An aspartate on a helix, just beyond two tryptophans, marks the site on this target, a Nudix hydrolase domain-containing protein from Actinomycetes. The binder is a nanobody, numbered sequentially along its chain. All structures and effects on binding are a model's plausible guesses, and none is a measured result.

Target sequence: MPDVVAAVLLAGDRVALFKRSRLVTGDAGRWHCVTGYLPAGADPLDHARVELVEETGLGGDDVVLARRGDRLVRLCPRGATWQVFPFLFRTARDALELNWEHDEYRWVRPADIDELDIVPWLWDVLSAVGRPGLLLDGA

Starting nanobody: QVQLQESGGGLVQPGGSLRLSCAASGTIVSLKNMGWYRQAPGKERELVASIYGNGMMIYAESVEGRFTISRDNVKNTLYLQMNSLKPEDTAMYYCRDYSTGSWGQGTQVTVSS

Folding the sequences together gives this model.
Amino acid sequence: MPDVVAAVLLAGDRVALFKRSRLVTGDAGRWHCVTGYLPAGADPLDHARVELVEETGLGGDDVVLARRGDRLVRLCPRGATWQVFPFLFRTARDALELNWEHDEYRWVRPADIDELDIVPWLWDVLSAVGRPGLLLDGA
Amino acid sequence: QVQLQESGGGLVQPGGSLRLSCAASGTIVSLKNMGWYRQAPGKERELVASIYGNGMMIYAESVEGRFTISRDNVKNTLYLQMNSLKPEDTAMYYCRDYSTGSWGQGTQVTVSS
Repeated sequence: MPDVVAAVLLAGDRVALFKRSRLVTGDAGRWHCVTGYLPAGADPLDHARVELVEETGLGGDDVVLARRGDRLVRLCPRGATWQVFPFLFRTARDALELNWEHDEYRWVRPADIDELDIVPWLWDVLSAVGRPGLLLDGA
Repeated sequence: QVQLQESGGGLVQPGGSLRLSCAASGTIVSLKNMGWYRQAPGKERELVASIYGNGMMIYAESVEGRFTISRDNVKNTLYLQMNSLKPEDTAMYYCRDYSTGSWGQGTQVTVSS
């Protein structure tokens, strides 16, 4: 069963969203946080840091874990079950180095997220890692 | 705007079941992406389950396997079937429409012997 890590980057009052490349399968062109498959036996937090390096260039000292969200269970229409391990990281660095998986990035205030064509379950990730006021104040 | 009204809460013994309903009315732009949240006294409001237009469902770990989210698009009603209820499920339950950010006023669920 595939497991997924989801890492949300926070700088000040803004979260980093990434436009998925036309080269990826699924939700191409939609905005999401950093995600990646969790290899068997890997620690979810350790792997979330690996995905951050690979997809944004931010490594060890560039990010600080701010919150470990509760695990989510995702059921897809064809009956596939996925586990999602959500994390929130703070960073002072707003210049990111994207890999082939994303076409661009933006630092977006939570109130402005619904102006973007987002991956629908991004809201669940944000809810799982959000503080009071970060996500539940959104309209 | 969307108006959301929850119902179906109540007092139930551990191991029991309840079915919550969330009826939507008003100007309806999108009722495809919705969810249930709950808030226990002294705690933050937390996600329980979400359902999306493509049929994808998300469950919090604490309720997975016990709760089932569903939607009736003809009636514009969101449901939460809650089975095998535990005292820790005691909370005010709210529905939310994700496109408008609107919340219902909540329905109380109390699980106690």

The aspartate, Asp124, accepts hydrogen bonds from Ser50 and Tyr52 in the binder's CDR2. Nearby, the backbones of binder Met57 and Tyr59 pair with a target strand at Leu75 and Val73. The starting design serves as the running best until a mutant outperforms it.

## Mutant 1: position 58

The edit puts tyrosine in place of CDR2 Ile58, which rests against target Leu72, Arg74 and Asp124. For this variant, the predicted strength of binding shrinks sharply. No reliable complex emerges, and the ring is probably too large for the space between the target's strand and helix.

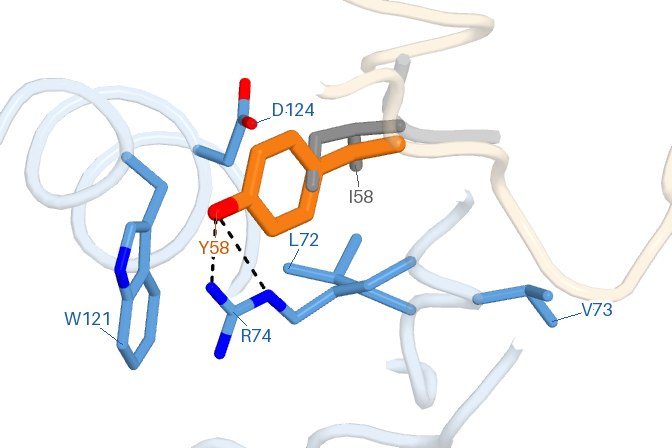
Tyrosine in place of Ile58 near target Leu72, Arg74 and Asp124, with the old side chain gray, the new one orange and the target's residues blue. The close-ups each come from a single predicted structure, whose polar contacts are dashed; the text goes by what most predictions agree on, which may be fewer bonds.

## Mutant 2: position 96

Tyrosine goes in place of CDR3 Arg96, which only grazes target Leu136 and Gly138. The edit is predicted to render the binder more potent and is carried forward. Tyr96 makes no consistent contact here, while binder Glu44 leaves target Pro132 and gains a salt bridge to Arg131. The benefit may come from removing a charge beside the hydrophobic Leu136.

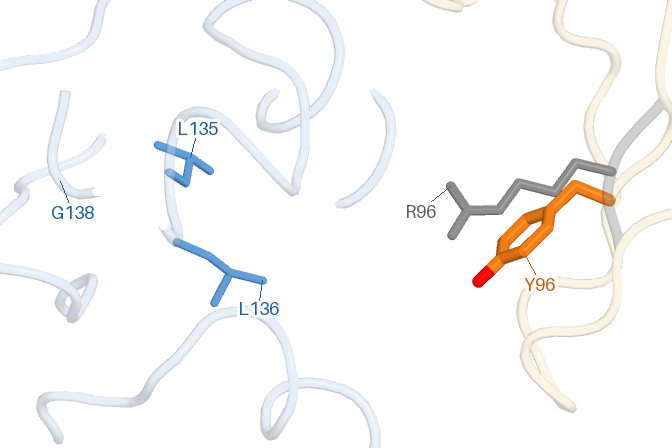
Tyrosine in place of Arg96, with target Leu135, Leu136 and Gly138.

## Mutant 3: position 55

Leucine goes in place of CDR2 Gly55, which lightly brushes target Leu75 and Pro77. The mutant should, by prediction, bind far less avidly than the running best. The model cannot dock it with confidence, suggesting that a bulky side chain crowds the target or distorts the binder's loop.

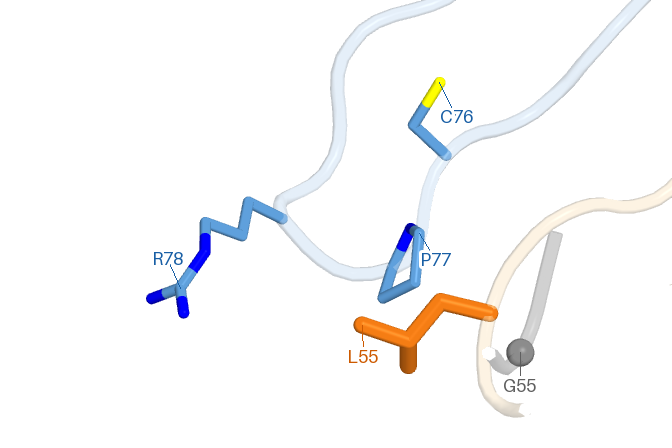
Leucine in place of Gly55, laid onto the earlier design's pose, with target Cys76, Pro77 and Arg78.

## Mutant 4: position 54

Aspartate goes in place of CDR2 Asn54, whose only contact is a marginal one with target Pro77. Set against the running best, the variant is a stronger predicted binder, and the edit is kept. Asp54 is just as peripheral, so contacts do not explain the gain. Its negative charge may suit the arginine-rich stretch of target nearby.

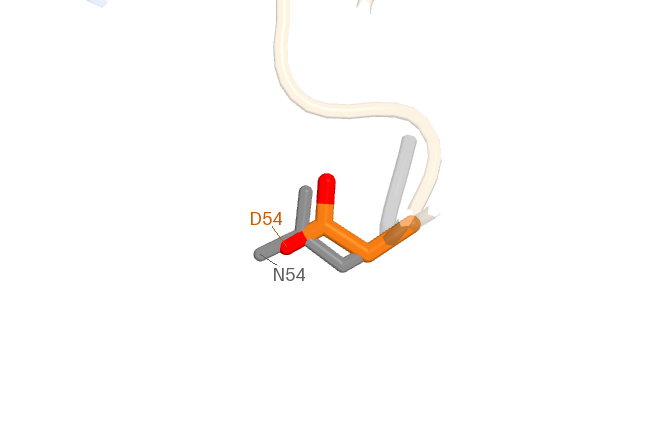
Aspartate in place of Asn54, with no target residue close enough to draw.

## Mutant 5: position 96

Arginine returns in place of Tyr96, which in the running best now lies against target Leu136. In silico, this should lower affinity greatly. Arg96 only skims target Trp123 and Leu136, and binder Tyr37 and Trp103 both lose their hold on Leu136. A long, charged side chain appears to disrupt this hydrophobic cluster.

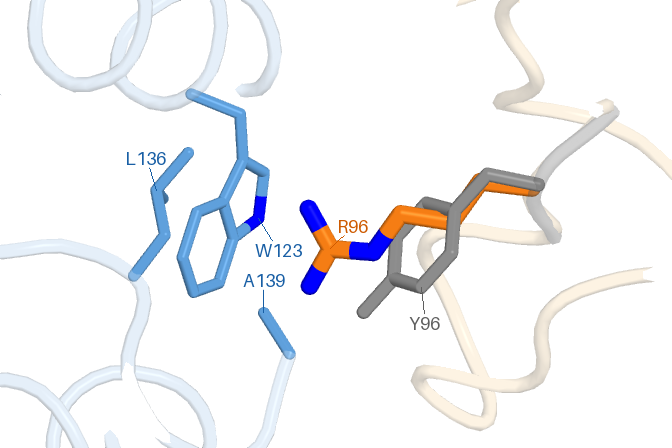
Arginine in place of Tyr96, with target Trp123, Leu136 and Ala139.

## Mutant 6: position 54

Histidine goes in place of Asp54, which sits at the fringe of target Pro77. The computational screen predicts much weaker binding. No dependable pose is found, so there are no contacts to explain the loss. Added bulk and the missing negative charge are both possible causes.

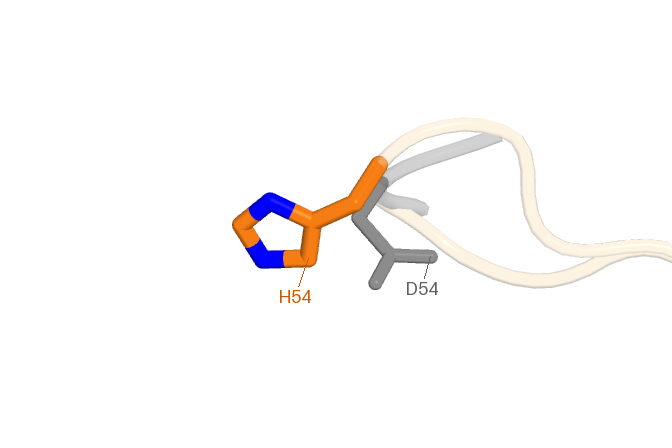
Histidine in place of Asp54, laid onto the earlier design's pose, with no target residue close enough to draw.

## Mutant 7: position 98

Glutamine goes in place of CDR3 Tyr98, which lies across target Trp123 and Leu136. The computed strength of binding falls steeply. Gln98 reaches only Trp123. Binder Tyr37 and Tyr52 lose their hydrogen bonds to target Ser127 and the Pro120 backbone, and binder Glu44 loses contact with Arg131. A flexible polar chain is probably a poor substitute for a ring spanning two hydrophobic residues.

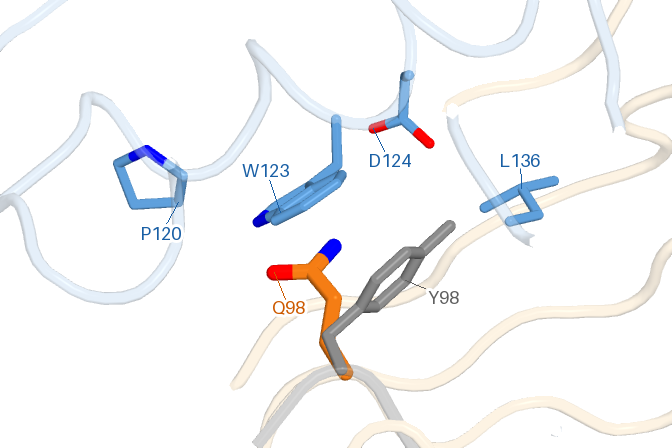
Glutamine in place of Tyr98, with target Pro120, Trp123, Asp124 and Leu136.

## Mutant 8: position 58

Glutamine goes in place of Ile58, now nestled among target Leu72, Arg74, Trp121 and Asp124. The edit renders the modelled binder far less potent, and its placement on the target becomes uncertain. Like tyrosine, glutamine reaches farther than isoleucine and lacks its branch next to the backbone, so shape may be the problem.

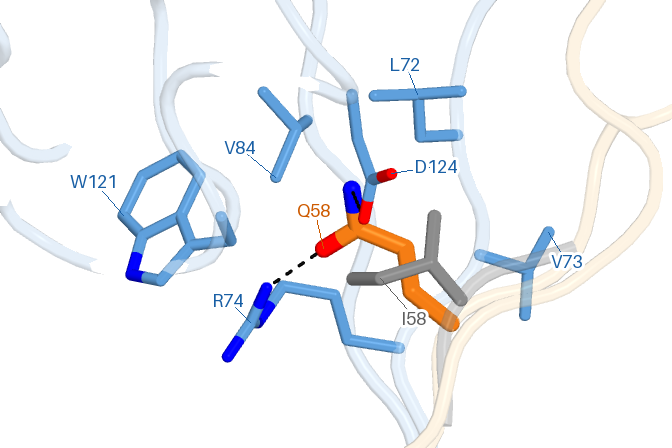
Glutamine in place of Ile58, with target Leu72, Arg74, Trp121 and Asp124.

## Mutant 9: position 52

Tryptophan goes in place of CDR2 Tyr52, which contacts target Pro120, Trp121 and Asp124 and hydrogen bonds to both Asp124 and the Pro120 backbone. The mutant is expected to bind far less avidly than the running best. Trp52 still touches Pro120 and bonds to Asp124, but loses Trp121 and the backbone bond, while binder Tyr96 slips off target Leu136. The larger ring, lacking a hydroxyl, apparently fits the helix less well.

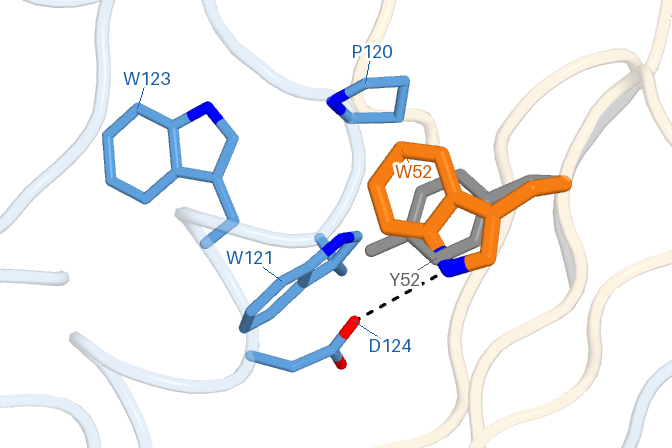
Tryptophan in place of Tyr52, with target Pro120, Trp121, Trp123 and Asp124.

## Mutant 10: position 58

Threonine goes in place of Ile58, the neighbor of target Leu72, Arg74, Trp121 and Asp124. The variant is a stronger predicted binder and becomes the running best. Thr58 gives up Trp121 but keeps the other three contacts and adds hydrogen bonds to Arg74 and Asp124. Binder Met56 shifts from target Trp121 to Cys76 and Trp82. Threonine likely succeeds by keeping a compact, branched shape while offering a hydroxyl to two charged partners.

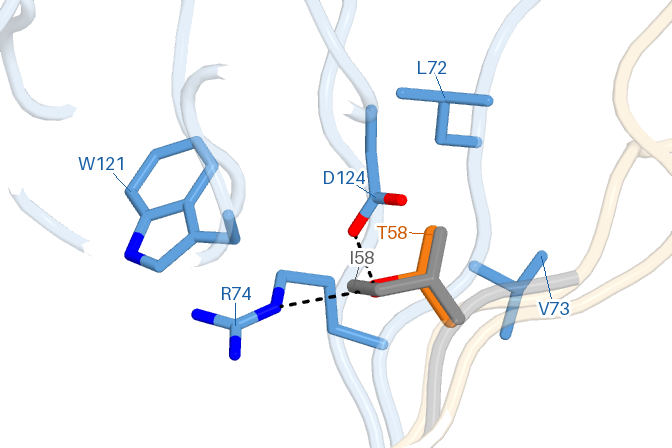
Threonine in place of Ile58, with target Leu72, Arg74, Trp121 and Asp124.

## Mutant 11: position 96

Valine goes in place of Tyr96, which leans on target Leu136. In silico, affinity should hardly change, and tyrosine stays. Val96 only grazes Leu136, and target Ser127 trades its hydrogen bond with binder Tyr37 for one with the backbone of binder Leu47. Avoiding arginine therefore seems to matter more here than having a ring.

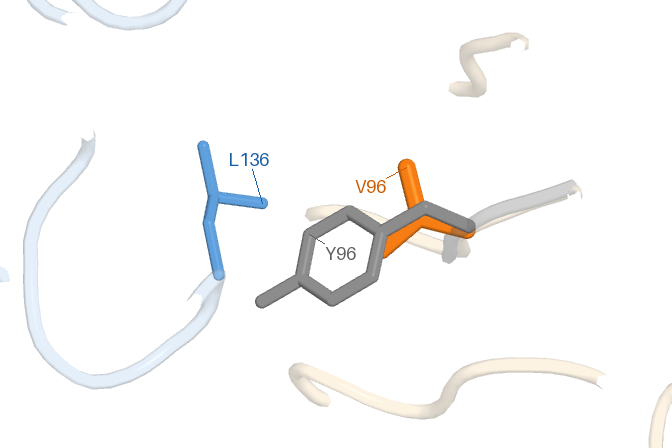
Valine in place of Tyr96, with target Leu136.

## Mutant 12: position 55

Serine goes in place of Gly55, at the edge of target Leu75 and Pro77. The screen predicts essentially unchanged binding, so glycine remains. Ser55 makes the same faint contacts, although binder Tyr52 loses its bond to target Pro120 and binder Tyr96 leaves Leu136. The position evidently has room for a small side chain, though not for leucine.

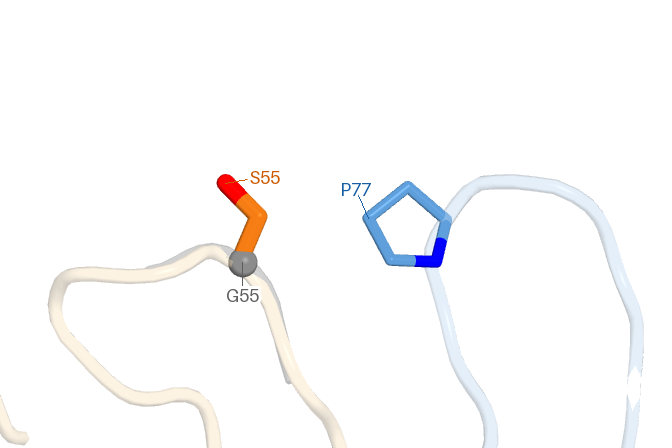
Serine in place of Gly55, with target Pro77.

## Mutant 13: position 98

Valine goes in place of Tyr98, which spans target Trp123 and Leu136. For this variant, the predicted strength of binding shrinks. Val98 holds only Trp123, and the hydrogen bonds from binder Tyr37 to Ser127 and from binder Tyr52 to Pro120 disappear. Valine is hydrophobic but probably too short to cover both target residues.

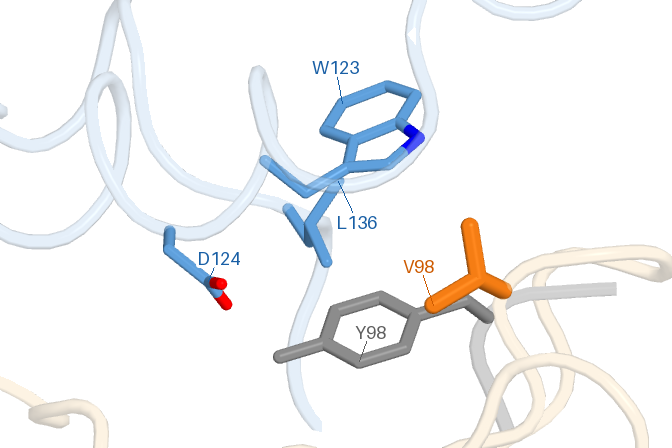
Valine in place of Tyr98, with target Trp123, Asp124 and Leu136.

## Mutant 14: position 57

Tryptophan goes in place of CDR2 Met57, which lies against target Leu75 and pairs with its backbone. The edit is predicted to make the binder much less potent. Trp57 keeps both interactions and also reaches Cys76 and Pro77. Binder Tyr52 loses its bond to Pro120, but Ser55 causes that loss at no cost. The contacts leave the drop unexplained, though the bulky ring may strain the fit.

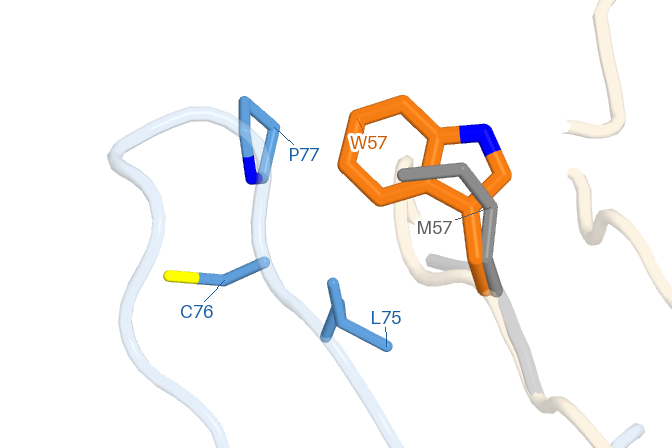
Tryptophan in place of Met57, with target Leu75, Cys76 and Pro77.

## Mutant 15: position 57

Glutamate goes in place of Met57, the binder's backbone partner for target Leu75. The mutant is expected to bind about as avidly as the running best, which keeps methionine. Glu57 preserves both the backbone hydrogen bond and the contact with Leu75. Backbone pairing with a slender side chain seems sufficient, even when that chain is charged.

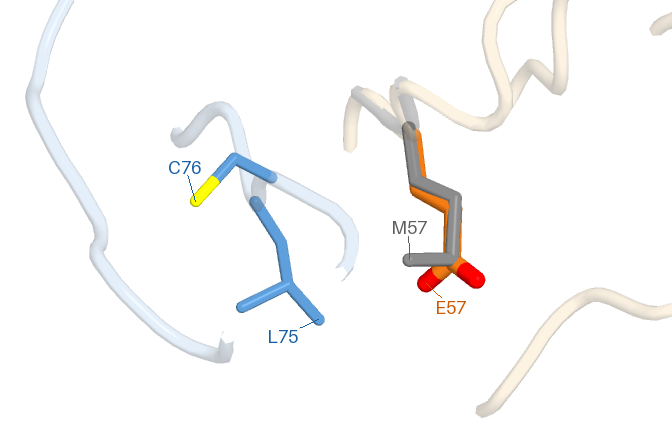
Glutamate in place of Met57, with target Leu75 and Cys76.

## Mutant 16: position 98

Glycine goes in place of Tyr98, whose ring covers target Trp123 and Leu136. Set against the running best, the variant is a weaker predicted binder and is not kept. Gly98 has no lasting contact, and target Ser127 bonds to the backbone of binder Leu47 instead of to Tyr37. All three replacements at this position lose Leu136, suggesting that the ring's reach matters.

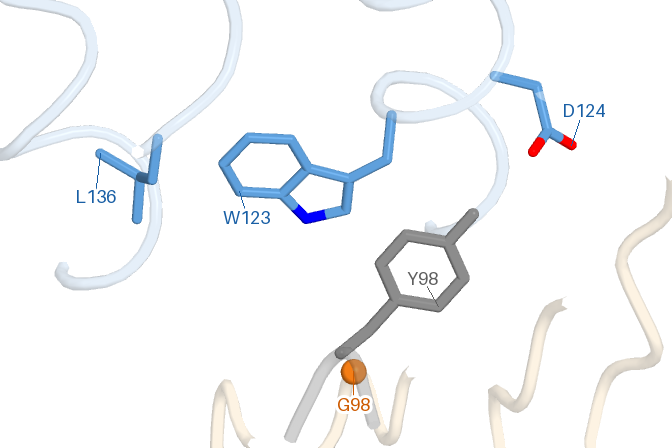
Glycine in place of Tyr98, with target Trp123, Asp124 and Leu136.

## What the target favors

The best design overall is mutant 10, with aspartate in place of Asn54, threonine in place of Ile58 and tyrosine in place of Arg96. Its interface is modelled with confidence, and it is predicted to bind far better than the starting nanobody.

Final sequence: QVQLQESGGGLVQPGGSLRLSCAASGTIVSLKNMGWYRQAPGKERELVASIYGDGMMTYAESVEGRFTISRDNVKNTLYLQMNSLKPEDTAMYYCYDYSTGSWGQGTQVTVSS

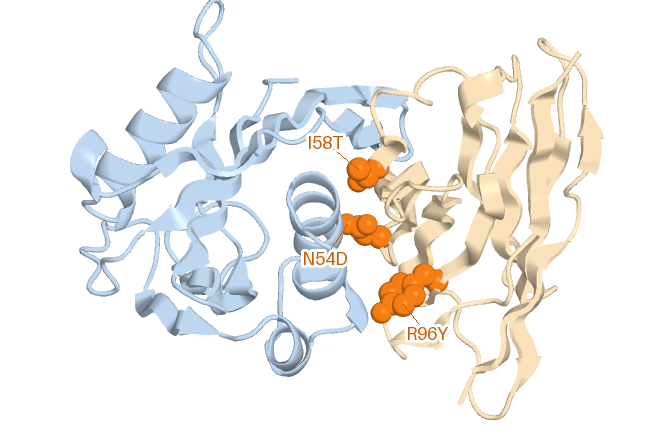
The final complex, with the target pale blue, the binder pale orange and the side chains that differ from the start as orange spheres.

The predictions favor hydroxyl groups around target Asp124, supplied by binder Ser50, Tyr52 and Thr58. Position 58 does best with a short, branched side chain that also bonds to target Arg74. Alongside it, binder residues 57 and 59 pair with the target's strand, and position 57 accepts methionine or glutamate. The adjoining loop favors aspartate at 54 and glycine or serine at 55.

Target Trp123 and Leu136 form a hydrophobic anchor, covered by binder Tyr98, with Tyr37, Tyr96 and Trp103 also gathered around Leu136. Here the predictions favor keeping the ring at 98 and an uncharged residue, tyrosine or valine, at 96. They argue against arginine at 96, against glutamine or smaller side chains at 98, and against larger or longer side chains at CDR2 positions 52, 54, 55, 57 and 58, even when these add contacts.